Review of nanobody variants against RQC P-site tRNA stabilizing factor

Target, RQC P-site tRNA stabilizing factor: MRLDKYLKVSRIIKRRPVAKEVADKGRIKVNGVLAKSSTDLKINDQVEIRFGNKILTVRVLEMKDSTKKEDATKMYDIIKETRVESNEEA

Starting nanobody, numbered sequentially along the chain: QVQLQESGGGLVQAGGSLRLSCAASGNTLSISNVGWYRQAPGKEREFVAAINFFDNTDYADSVKGRFTISRDNAKNTVYLQMNSLKPEDTAVYYCASGNGKYWGQGTQVTVSS

Predicted starting complex, target first:
Amino acid sequence: MRLDKYLKVSRIIKRRPVAKEVADKGRIKVNGVLAKSSTDLKINDQVEIRFGNKILTVRVLEMKDSTKKEDATKMYDIIKETRVESNEEA
Amino acid sequence: QVQLQESGGGLVQAGGSLRLSCAASGNTLSISNVGWYRQAPGKEREFVAAINFFDNTDYADSVKGRFTISRDNAKNTVYLQMNSLKPEDTAVYYCASGNGKYWGQGTQVTVSS
């Protein structure tokens, strides 16, 4: 599954165009490597997402194409949550 | 290691408003991914509203336009503003964090006609 689609379906990022922009601006790493919106994910990949002053790291558990909220939380496990200083806000 | 405490429940007339609070202790990021759920007697627990780490919000269809979830990071607290309350909204309301790993004890909301 493409990274941008995964972020939308898992409800980590609400809109696919936003997920695409975040990835293509170098804000997402997959297994420690900068990813593009088109990067294909695999089960057990570690995805680090920076959005504003927040960094979320998840492990891919499932890649269902589902619209249910309960299914979205089953798609990943939260590994790490970090708030950073707002250098990028300036 | 994370503790969640709901408050703000009570008895209210139909059409009234209440604001629920979910205060977190322990981990300062424990309100990063919080959901509100409710359970009426004899029914299964159901999803009400959620706010994720990136401030995306989501609502059950039955509460859209009436309920608003918000977060105050300084107070480590998530709120559920409930407007235009109906008798059908009567339930115990729970907050949950960590993709359902941590749950509060619940707060009773009773909406009388």
């Amino acid at each position: 599954m493409r990274l941008d689609k995964y972020l939308k379906v898992s409800r980590i990022i609400k809109r696919r165009p936003v997920a695409k922009e975040v990835a293509d601006k170098g804000r997402i790493k997959v297994n420690g490597v900068l990813a593009k919106s088109s990067t294909d994910l695999k089960i057990n990949d570690q995805v680090e997402i920076r959005f504003g002053n927040k960094i979320l790291t998840v492990r891919v558990l499932e890649m269902k194409d589902s619209t249910k909220k309960e299914d979205a939380t089953k798609m990943y496990d939260i590994i790490k949550e970090t708030r950073v200083e707002s250098n990028e806000e300036a | 290691q994370v503790q969640l405490q709901e408050s703000g429940g009570g008895l209210v007339q139909a059409g009234g408003s209440l604001r629920l609070s979910c205060a977190a202790s322990g981990n300062t990021l424990s309100i990063s991914n919080v959901g509100w759920y409710r359970q009426a007697p004899g029914k299964e627990r159901e999803f009400v509203a959620a706010i994720n780490f990136f401030d995306n919000t989501d609502y059950a269809d039955s509460v859209k336009g009436r309920f608003t979830i918000s977060r105050d990071n300084a107070k480590n607290t998530v709120y559920l503003q409930m407007n235009s309350l109906k008798p059908e909204d009567t339930a115990v309301y729970y907050c949950a964090s960590g993709n359902g790993k941590y749950w509060g004890q619940g707060t009773q909301v009773t909406v009388s006609s």

All structures and outcomes here were predicted computationally, and none was checked by experiment.

1. The starting design served as the first reference and received L29D and F54D. Binder Leu29, in CDR1, had rested against target Glu81, while Phe54, in CDR2, had sat among target Ile12, Ile49, Phe51, Lys54 and Leu56. The predicted interaction suffered, and the reference was kept. The variant could not be placed reliably, plausibly because it brought one carboxylate into a mostly hydrophobic pocket and another beside a glutamate.

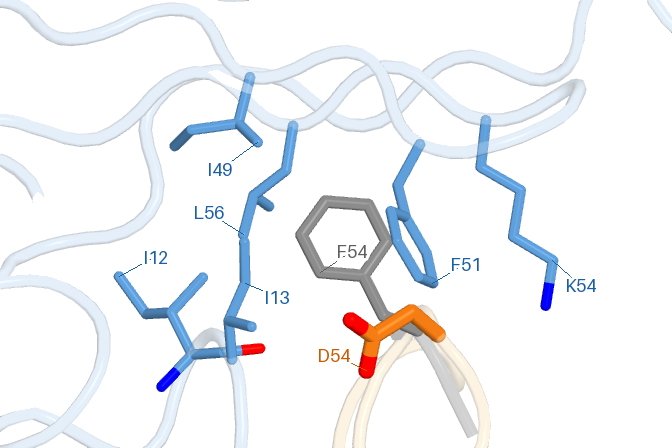
F54D is shown with target Ile12, Ile49, Phe51 and Leu56, with the old side chain gray, the new one orange and target residues blue. Dashes in these pictures mark polar contacts in a single prediction; a bond that most other predictions lack is treated as absent in the text.

2. L29N and N56L changed binder Leu29, next to target Glu81, and binder Asn56, which had hydrogen-bonded to the target's Ile12 backbone and touched Lys14. Introducing them gave tighter predicted binding, and this variant became the reference. Binder Leu56 lay against target Ile13 and Phe51, while Asn29 only grazed target Glu81. Elsewhere, binder Phe47 gained a backbone hydrogen bond to target Glu70, and Asn52 lost its bond to the target's Arg11 backbone. Either the new packing or a more polar position 29 could have helped.

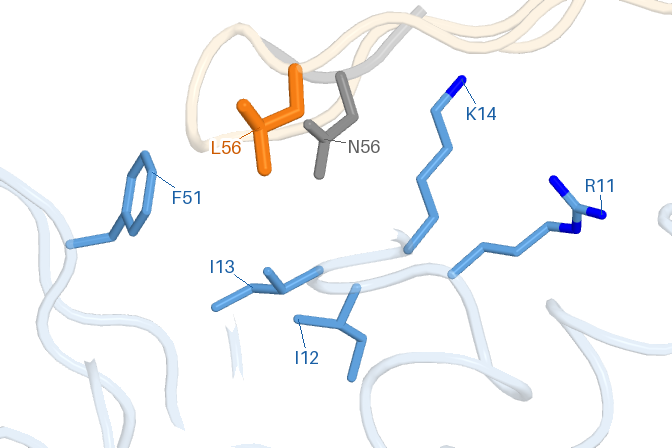
N56L is shown with target Ile12, Ile13, Lys14 and Phe51.

3. T57I, D58E and N99S came together. In CDR2, Thr57 had made a backbone hydrogen bond to target Lys14, and Asp58 had formed salt bridges with target Arg11, Lys14 and Lys69. In CDR3, Asn99 had bonded to the target backbone at Thr73 and Tyr76 and touched Ile78. Following these mutations, the target was predicted to be bound far worse than by the reference, which stayed. No dependable structure emerged to show whether the longer acid, the bulkier isoleucine or the shorter serine was responsible.

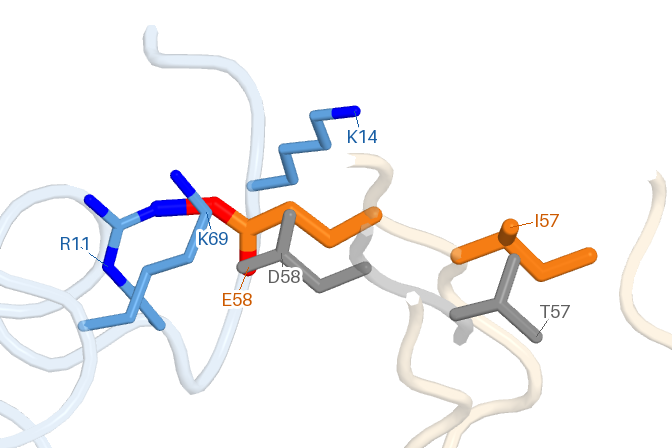
D58E and T57I are shown with target Arg11, Lys14 and Lys69.

4. N52D, F53R and D55N all altered charge in CDR2. Asn52 had bonded to the target's Ile12 backbone, and Asp55 had paired with target Lys54. Phe53 had lain across the target's strand residues Lys54 to Leu56 and Glu81 to Arg83. Introduced into the reference, the mutations produced a large loss in predicted binding and were dropped. The binding mode became uncertain, perhaps because a salt bridge was removed and an arginine arrived near two basic target residues.

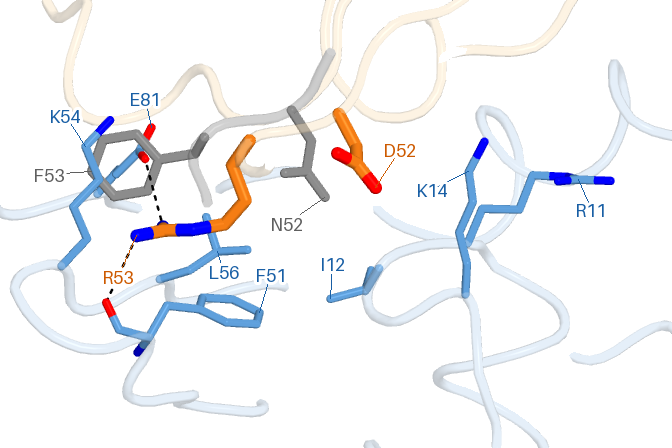
F53R and N52D appear beside target Ile12, Lys54, Leu56 and Glu81.

5. N29A, F54L and Y59T replaced binder Asn29, at the edge of target Glu81, Phe54 in the hydrophobic pocket, and Tyr59, whose backbone had bonded to target Lys69. The modelled interaction suffered badly, so the reference stood. No reliable complex was found. Leucine is hydrophobic but may have filled the pocket less well than a flat ring, although its effect was not isolated.

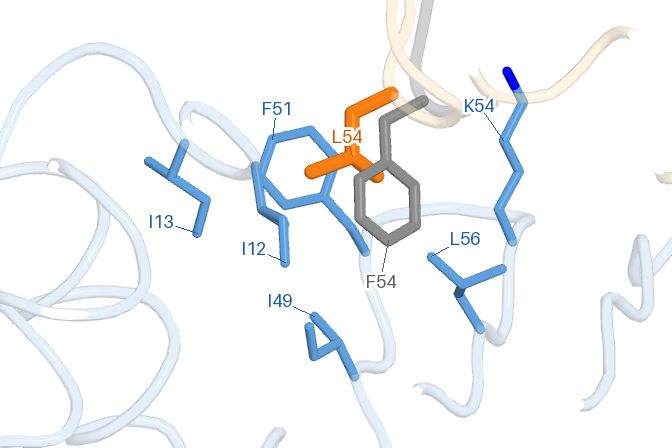
F54L is shown among target Ile12, Ile49, Phe51 and Leu56.

6. F53Y added a hydroxyl to the binder ring lying on the target's strands, and D58G removed the acid paired with target Arg11, Lys14 and Lys69. With both introduced, predicted binding was much looser, and neither was kept. The nanobody had no well-defined placement. The hydroxyl may have been hard to accommodate, or glycine may have left CDR2 too flexible.

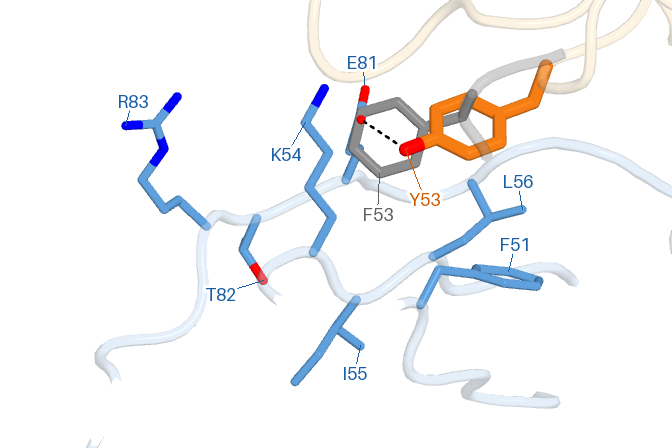
F53Y is drawn with target Lys54, Leu56, Glu81 and Arg83.

7. S32Y and F53W enlarged CDR1 Ser32, which had hydrogen-bonded to target Glu81, and binder Phe53, which had leaned on the same glutamate. After these changes, the target was expected to be held far more weakly than by the reference, which was retained. The complex was not modelled with confidence. Two larger rings may have crowded this stretch of the target.

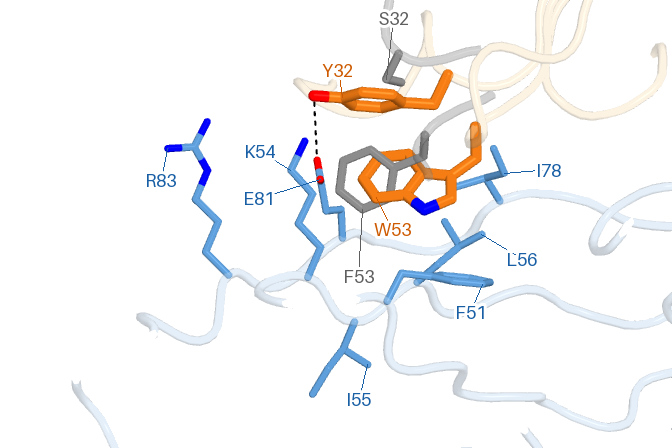
F53W and S32Y are shown with target Lys54, Leu56, Ile78 and Glu81.

8. L56N reverted the binder leucine that had touched target Ile13 and Phe51, and N99H replaced the asparagine facing target Thr73, Tyr76 and Ile78. The pair produced essentially no net change in predicted binding, and the reference stayed. His99 kept the asparagine's packing and its bonds to the target backbone, while Asn56 regained its bond to target Ile12. Binder Asn29, Asn33 and Asn52 picked up hydrogen bonds to target Arg83, Glu81 and Arg11, respectively, as other contacts lapsed. Both mutations may have been tolerated, or their effects may have cancelled.

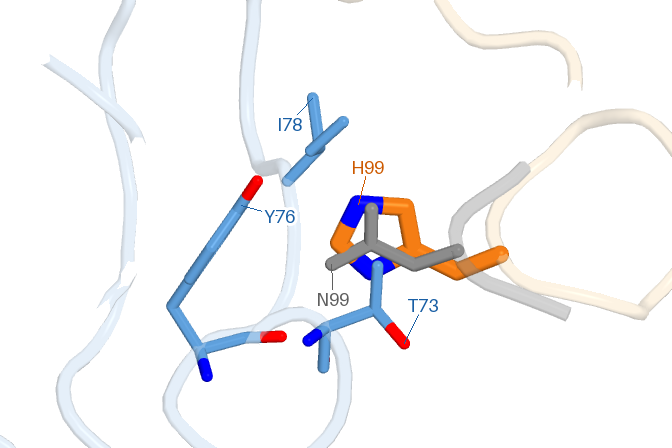
N99H appears beside target Thr73, Tyr76 and Ile78.

9. S32Y, F54L and L56N changed the binder serine bonded to target Glu81, the pocket phenylalanine, and the leucine against target Ile13 and Phe51. The computed interaction suffered greatly, and the variant, which had no trustworthy placement, was set aside. Since Asn56 had been accommodated in variant 8, the likelier causes were added bulk at position 32 and loss of the ring at 54.

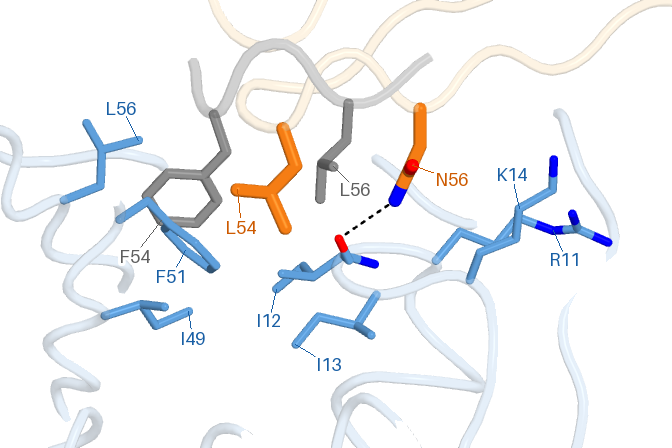
F54L and L56N are drawn with target Ile12, Ile13, Ile49 and Phe51.

10. F53Y and F54Y added hydroxyls to the binder rings on the target's strands and in its pocket, while Y59V changed the residue whose backbone had met target Lys69. Introducing them gave far looser predicted binding, leaving the reference in place. No clear binding mode remained. Burying a hydroxyl among hydrophobic side chains may have been costly, though the valine could also have contributed.

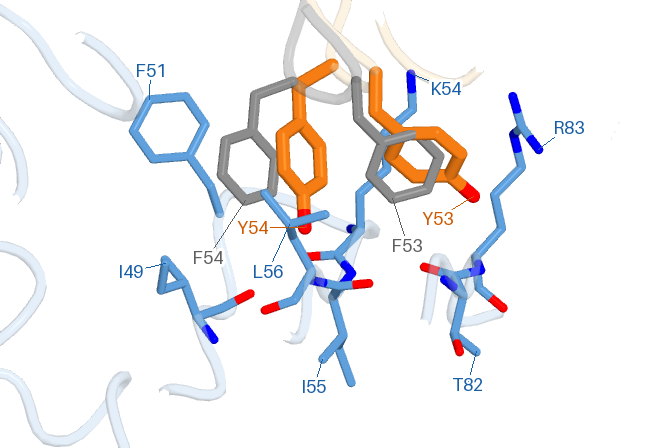
F53Y and F54Y are shown with target Ile49, Phe51, Lys54 and Leu56.

11. N33F, D58F and N99L made three polar binder positions hydrophobic. Asn33, in CDR1, had touched target Ile78, Asp58 had paired with target Arg11, Lys14 and Lys69, and Asn99 had bonded to the target's Thr73 and Tyr76 backbone. Following the mutations, the target was predicted to be bound better, and this variant became the reference. Phe33 reached target Leu56, Tyr76 and Ile78, and Leu99 covered target Thr73, Tyr76 and Ile78. Phe58 lay against target Arg11 and Lys14 without the salt bridges, and binder Phe47 and Tyr59 lost their backbone bonds. Better coverage of the hydrophobic patch around target Ile78 probably outweighed the lost polar contacts.

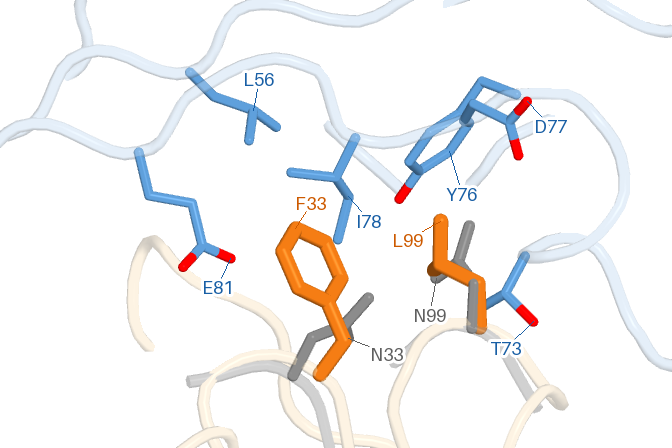
N99L and N33F appear with target Leu56, Thr73, Tyr76 and Ile78.

12. T28S, F33A and F53W altered binder Thr28, which had lacked a lasting target contact, Phe33 on the patch around target Ile78, and Phe53 on the target's strands. In the reference background, they produced a large loss in modelled binding and were discarded. The nanobody could not be positioned reliably. Alanine would have covered little of the patch, and tryptophan may have been too large, as suspected in variant 7.

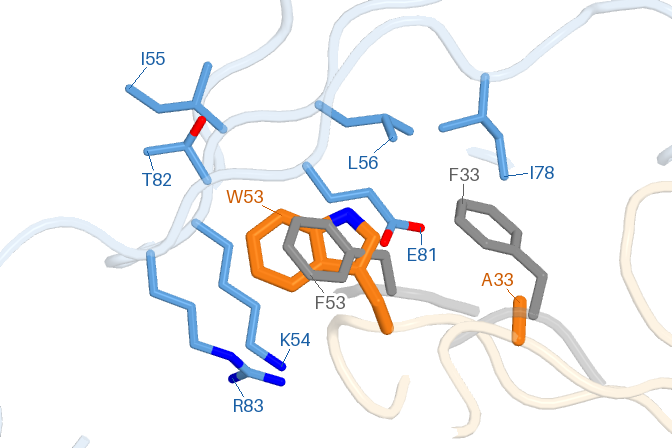
F53W and F33A are shown with target Lys54, Leu56, Ile78 and Glu81.

13. L56N and F58D restored two starting residues, and G100N added a side chain in CDR3. Binder Leu56 had touched target Ile13 and Phe51, Phe58 had touched target Arg11 and Lys14, and Gly100 had made no persistent contact. The predicted interaction benefited greatly, making this variant the reference. Asn56 again bonded to the target's Ile12 backbone, Asp58 recovered its salt bridge with target Arg11, and Asn100 only brushed target Thr73. In CDR1, Thr28 and Asn29 gained hydrogen bonds to target Arg83, and Asn29 settled against target Glu81. Restoring polar CDR2 contacts while keeping Phe33 and Leu99 may explain the gain, but an indirect effect of Asn100 could not be excluded.

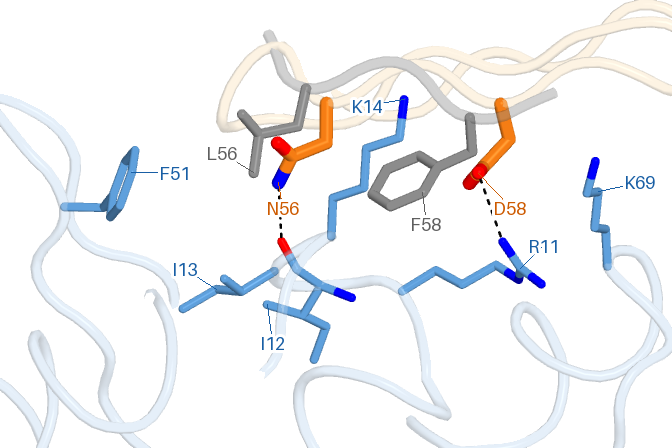
L56N and F58D are drawn with target Arg11, Ile12, Ile13 and Lys14.

14. N29L, I31F and L99G changed binder Asn29, bonded to the target's Glu81 backbone and Arg83, Ile31, which had no stable contact, and Leu99 on target Thr73, Tyr76 and Ile78. With these introduced, computed binding was much looser, and the reference was kept. Leu29 made no consistent contact, while Phe31 and Gly99 only skimmed target Glu81 and Thr73, respectively. Binder Thr28 lost its bond to target Arg83, and Phe33 exchanged target Leu56 and Tyr76 for Thr73. Both the CDR1 hydrogen bonds and the hydrophobic packing seemed to matter.

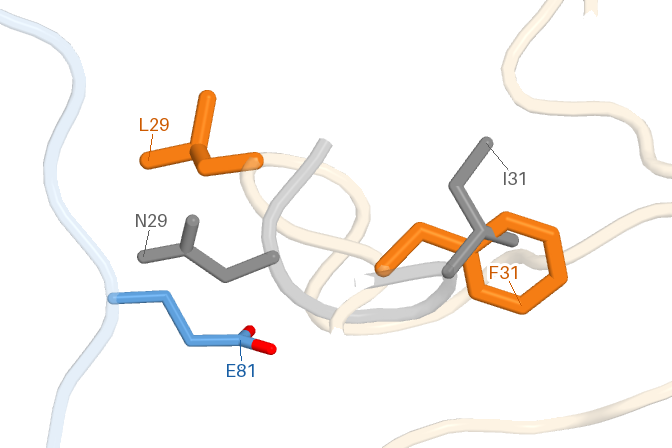
N29L and I31F are shown beside target Glu81.

15. N29G, F54W and L99P replaced the binder asparagine bonded to target Glu81 and Arg83, the pocket phenylalanine, and the leucine against target Tyr76 and Ile78. Afterwards, the target was predicted to be bound far less well than by the reference, which stayed. No convincing complex resulted. Tryptophan may have overfilled the pocket, and glycine and proline could each have reshaped a contacting loop.

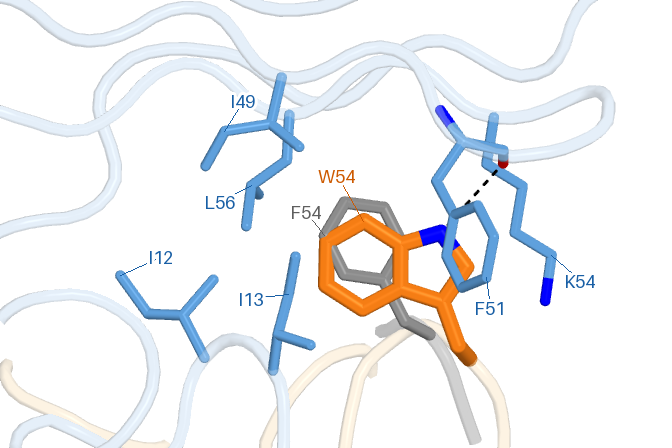
F54W appears among target Ile12, Ile49, Phe51 and Leu56.

16. N29K, F53L and N56L changed binder Asn29 and Phe53, both in contact with target Glu81 and Arg83, and Asn56, bonded to the target's Ile12 backbone. Introduced into the reference, they produced a steep loss in predicted binding and were not carried forward. The placement was unreliable. Binder Leu56 had been accommodated earlier, so suspicion fell more on a lysine near target Arg83 and on the missing ring at position 53.

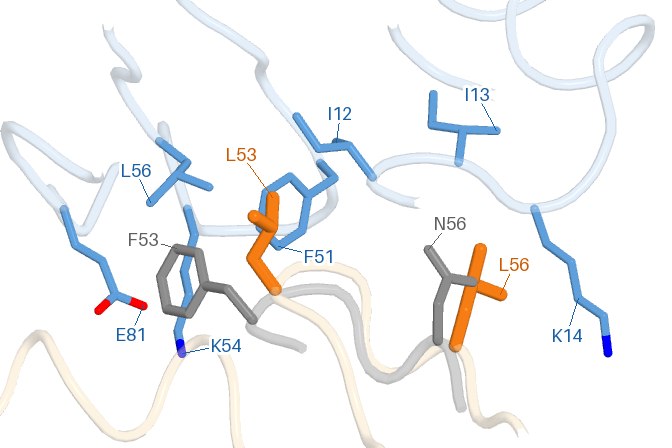
F53L and N56L are shown with target Ile12, Phe51, Lys54 and Glu81.

17. D55W and G98I put large hydrophobic residues in place of binder Asp55, the salt-bridge partner of target Lys54, and CDR3 Gly98, which had scarcely reached target Ile78. The modelled interaction suffered severely, and the reference stood. No dependable arrangement was found. Losing the acid may have left target Lys54 uncompensated near the binder's framework Arg71, while isoleucine may not have fitted where glycine had.

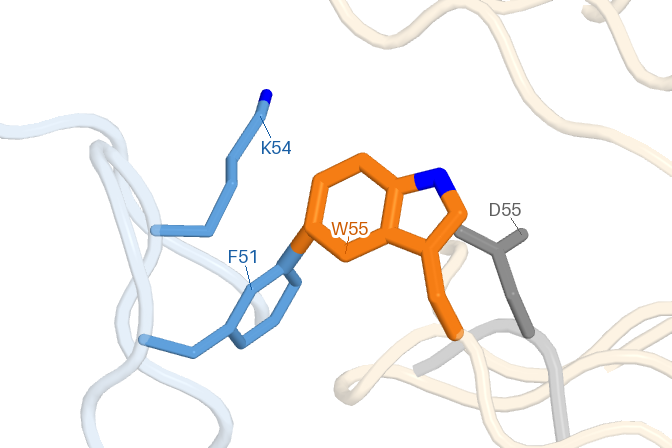
D55W is drawn with target Phe51 and Lys54.

18. F53L and F54L removed the binder rings from the target's strands and pocket, and L99Y enlarged the residue against target Thr73, Tyr76 and Ile78. Introducing all three gave much looser predicted binding, and the variant was dropped. Its binding mode was unresolved. As in variants 5, 9 and 16, leucine appeared to be a poor substitute for a broad aromatic face, so Tyr99 could not be judged separately.

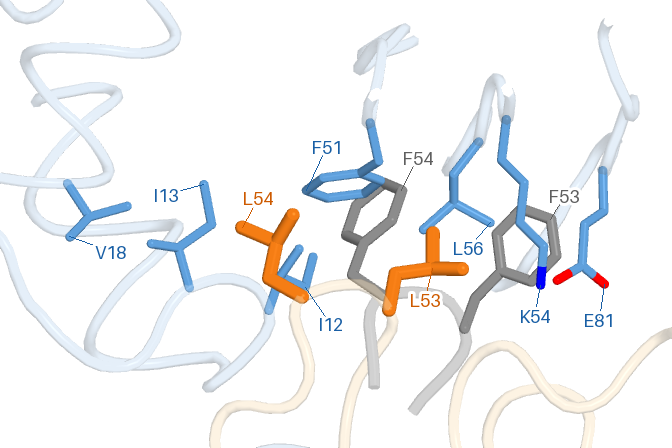
F53L and F54L appear with target Ile12, Phe51, Lys54 and Leu56.

19. F33D and F54V replaced the binder rings on target Leu56, Tyr76 and Ile78 and in the neighbouring pocket. Following these mutations, the target was expected to be bound far worse than by the reference, which was retained. The variant had no reliable placement. A charge facing the hydrophobic patch and a small residue in the pocket probably weakened both areas of packing.

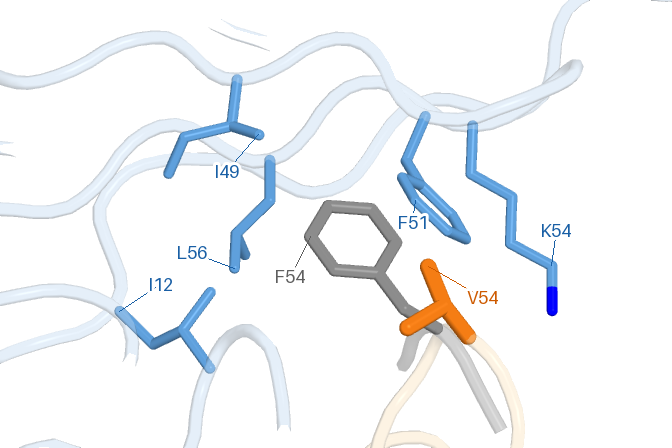
F54V is shown among target Ile12, Ile49, Phe51 and Leu56.

The best design overall was variant 13, which carried L29N, N33F, N99L and G100N relative to the start. It was predicted to bind far better than the starting nanobody, and its interface was modelled with confidence.

Final nanobody: QVQLQESGGGLVQAGGSLRLSCAASGNTNSISFVGWYRQAPGKEREFVAAINFFDNTDYADSVKGRFTISRDNAKNTVYLQMNSLKPEDTAVYYCASGLNKYWGQGTQVTVSS

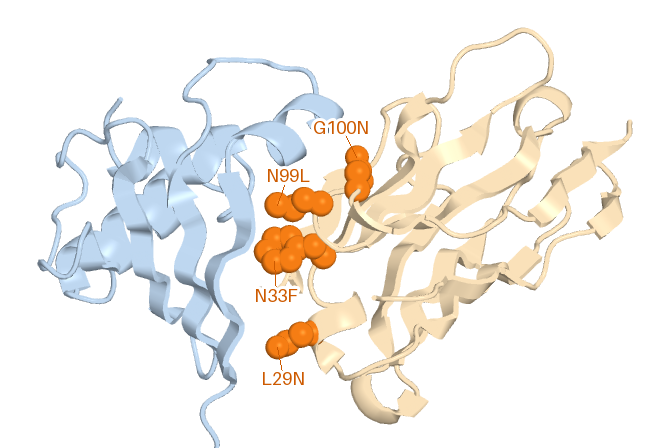
The whole final complex is shown with the target pale blue, the binder pale orange and the side chains that differ from the start as orange spheres.

The predictions favored a hydrophobic centre built on two CDR2 phenylalanines, with Phe54 among target Ile12, Ile49, Phe51 and Leu56, and Phe53 across the target strands bearing Lys54 and Glu81. Every variant that changed either ring fared worse, although each also carried other mutations. Beside them, the predictions favored an aromatic residue at binder position 33 together with leucine at 99, covering target Tyr76 and Ile78.

Around that centre, the favored contacts were polar. In CDR1, the small hydrogen-bonding residues Thr28, Asn29 and Ser32 met target Glu81 and Arg83. In CDR2, Asn52 and Asn56 bonded to the target backbone around Ile12, and the acids Asp55 and Asp58 paired with target Lys54 and Arg11. Binder positions 56 and 58 also accepted hydrophobic residues, but the best predicted binding came with asparagine and aspartate there, alongside Asn100.

The predictions argued against resizing binder Phe53 or Phe54 or making either more polar, and against stripping the hydrophobic side chains from positions 33 and 99. Less certainly, they also disfavored adding bulk at 32 or 98 and removing the negative charge at 55.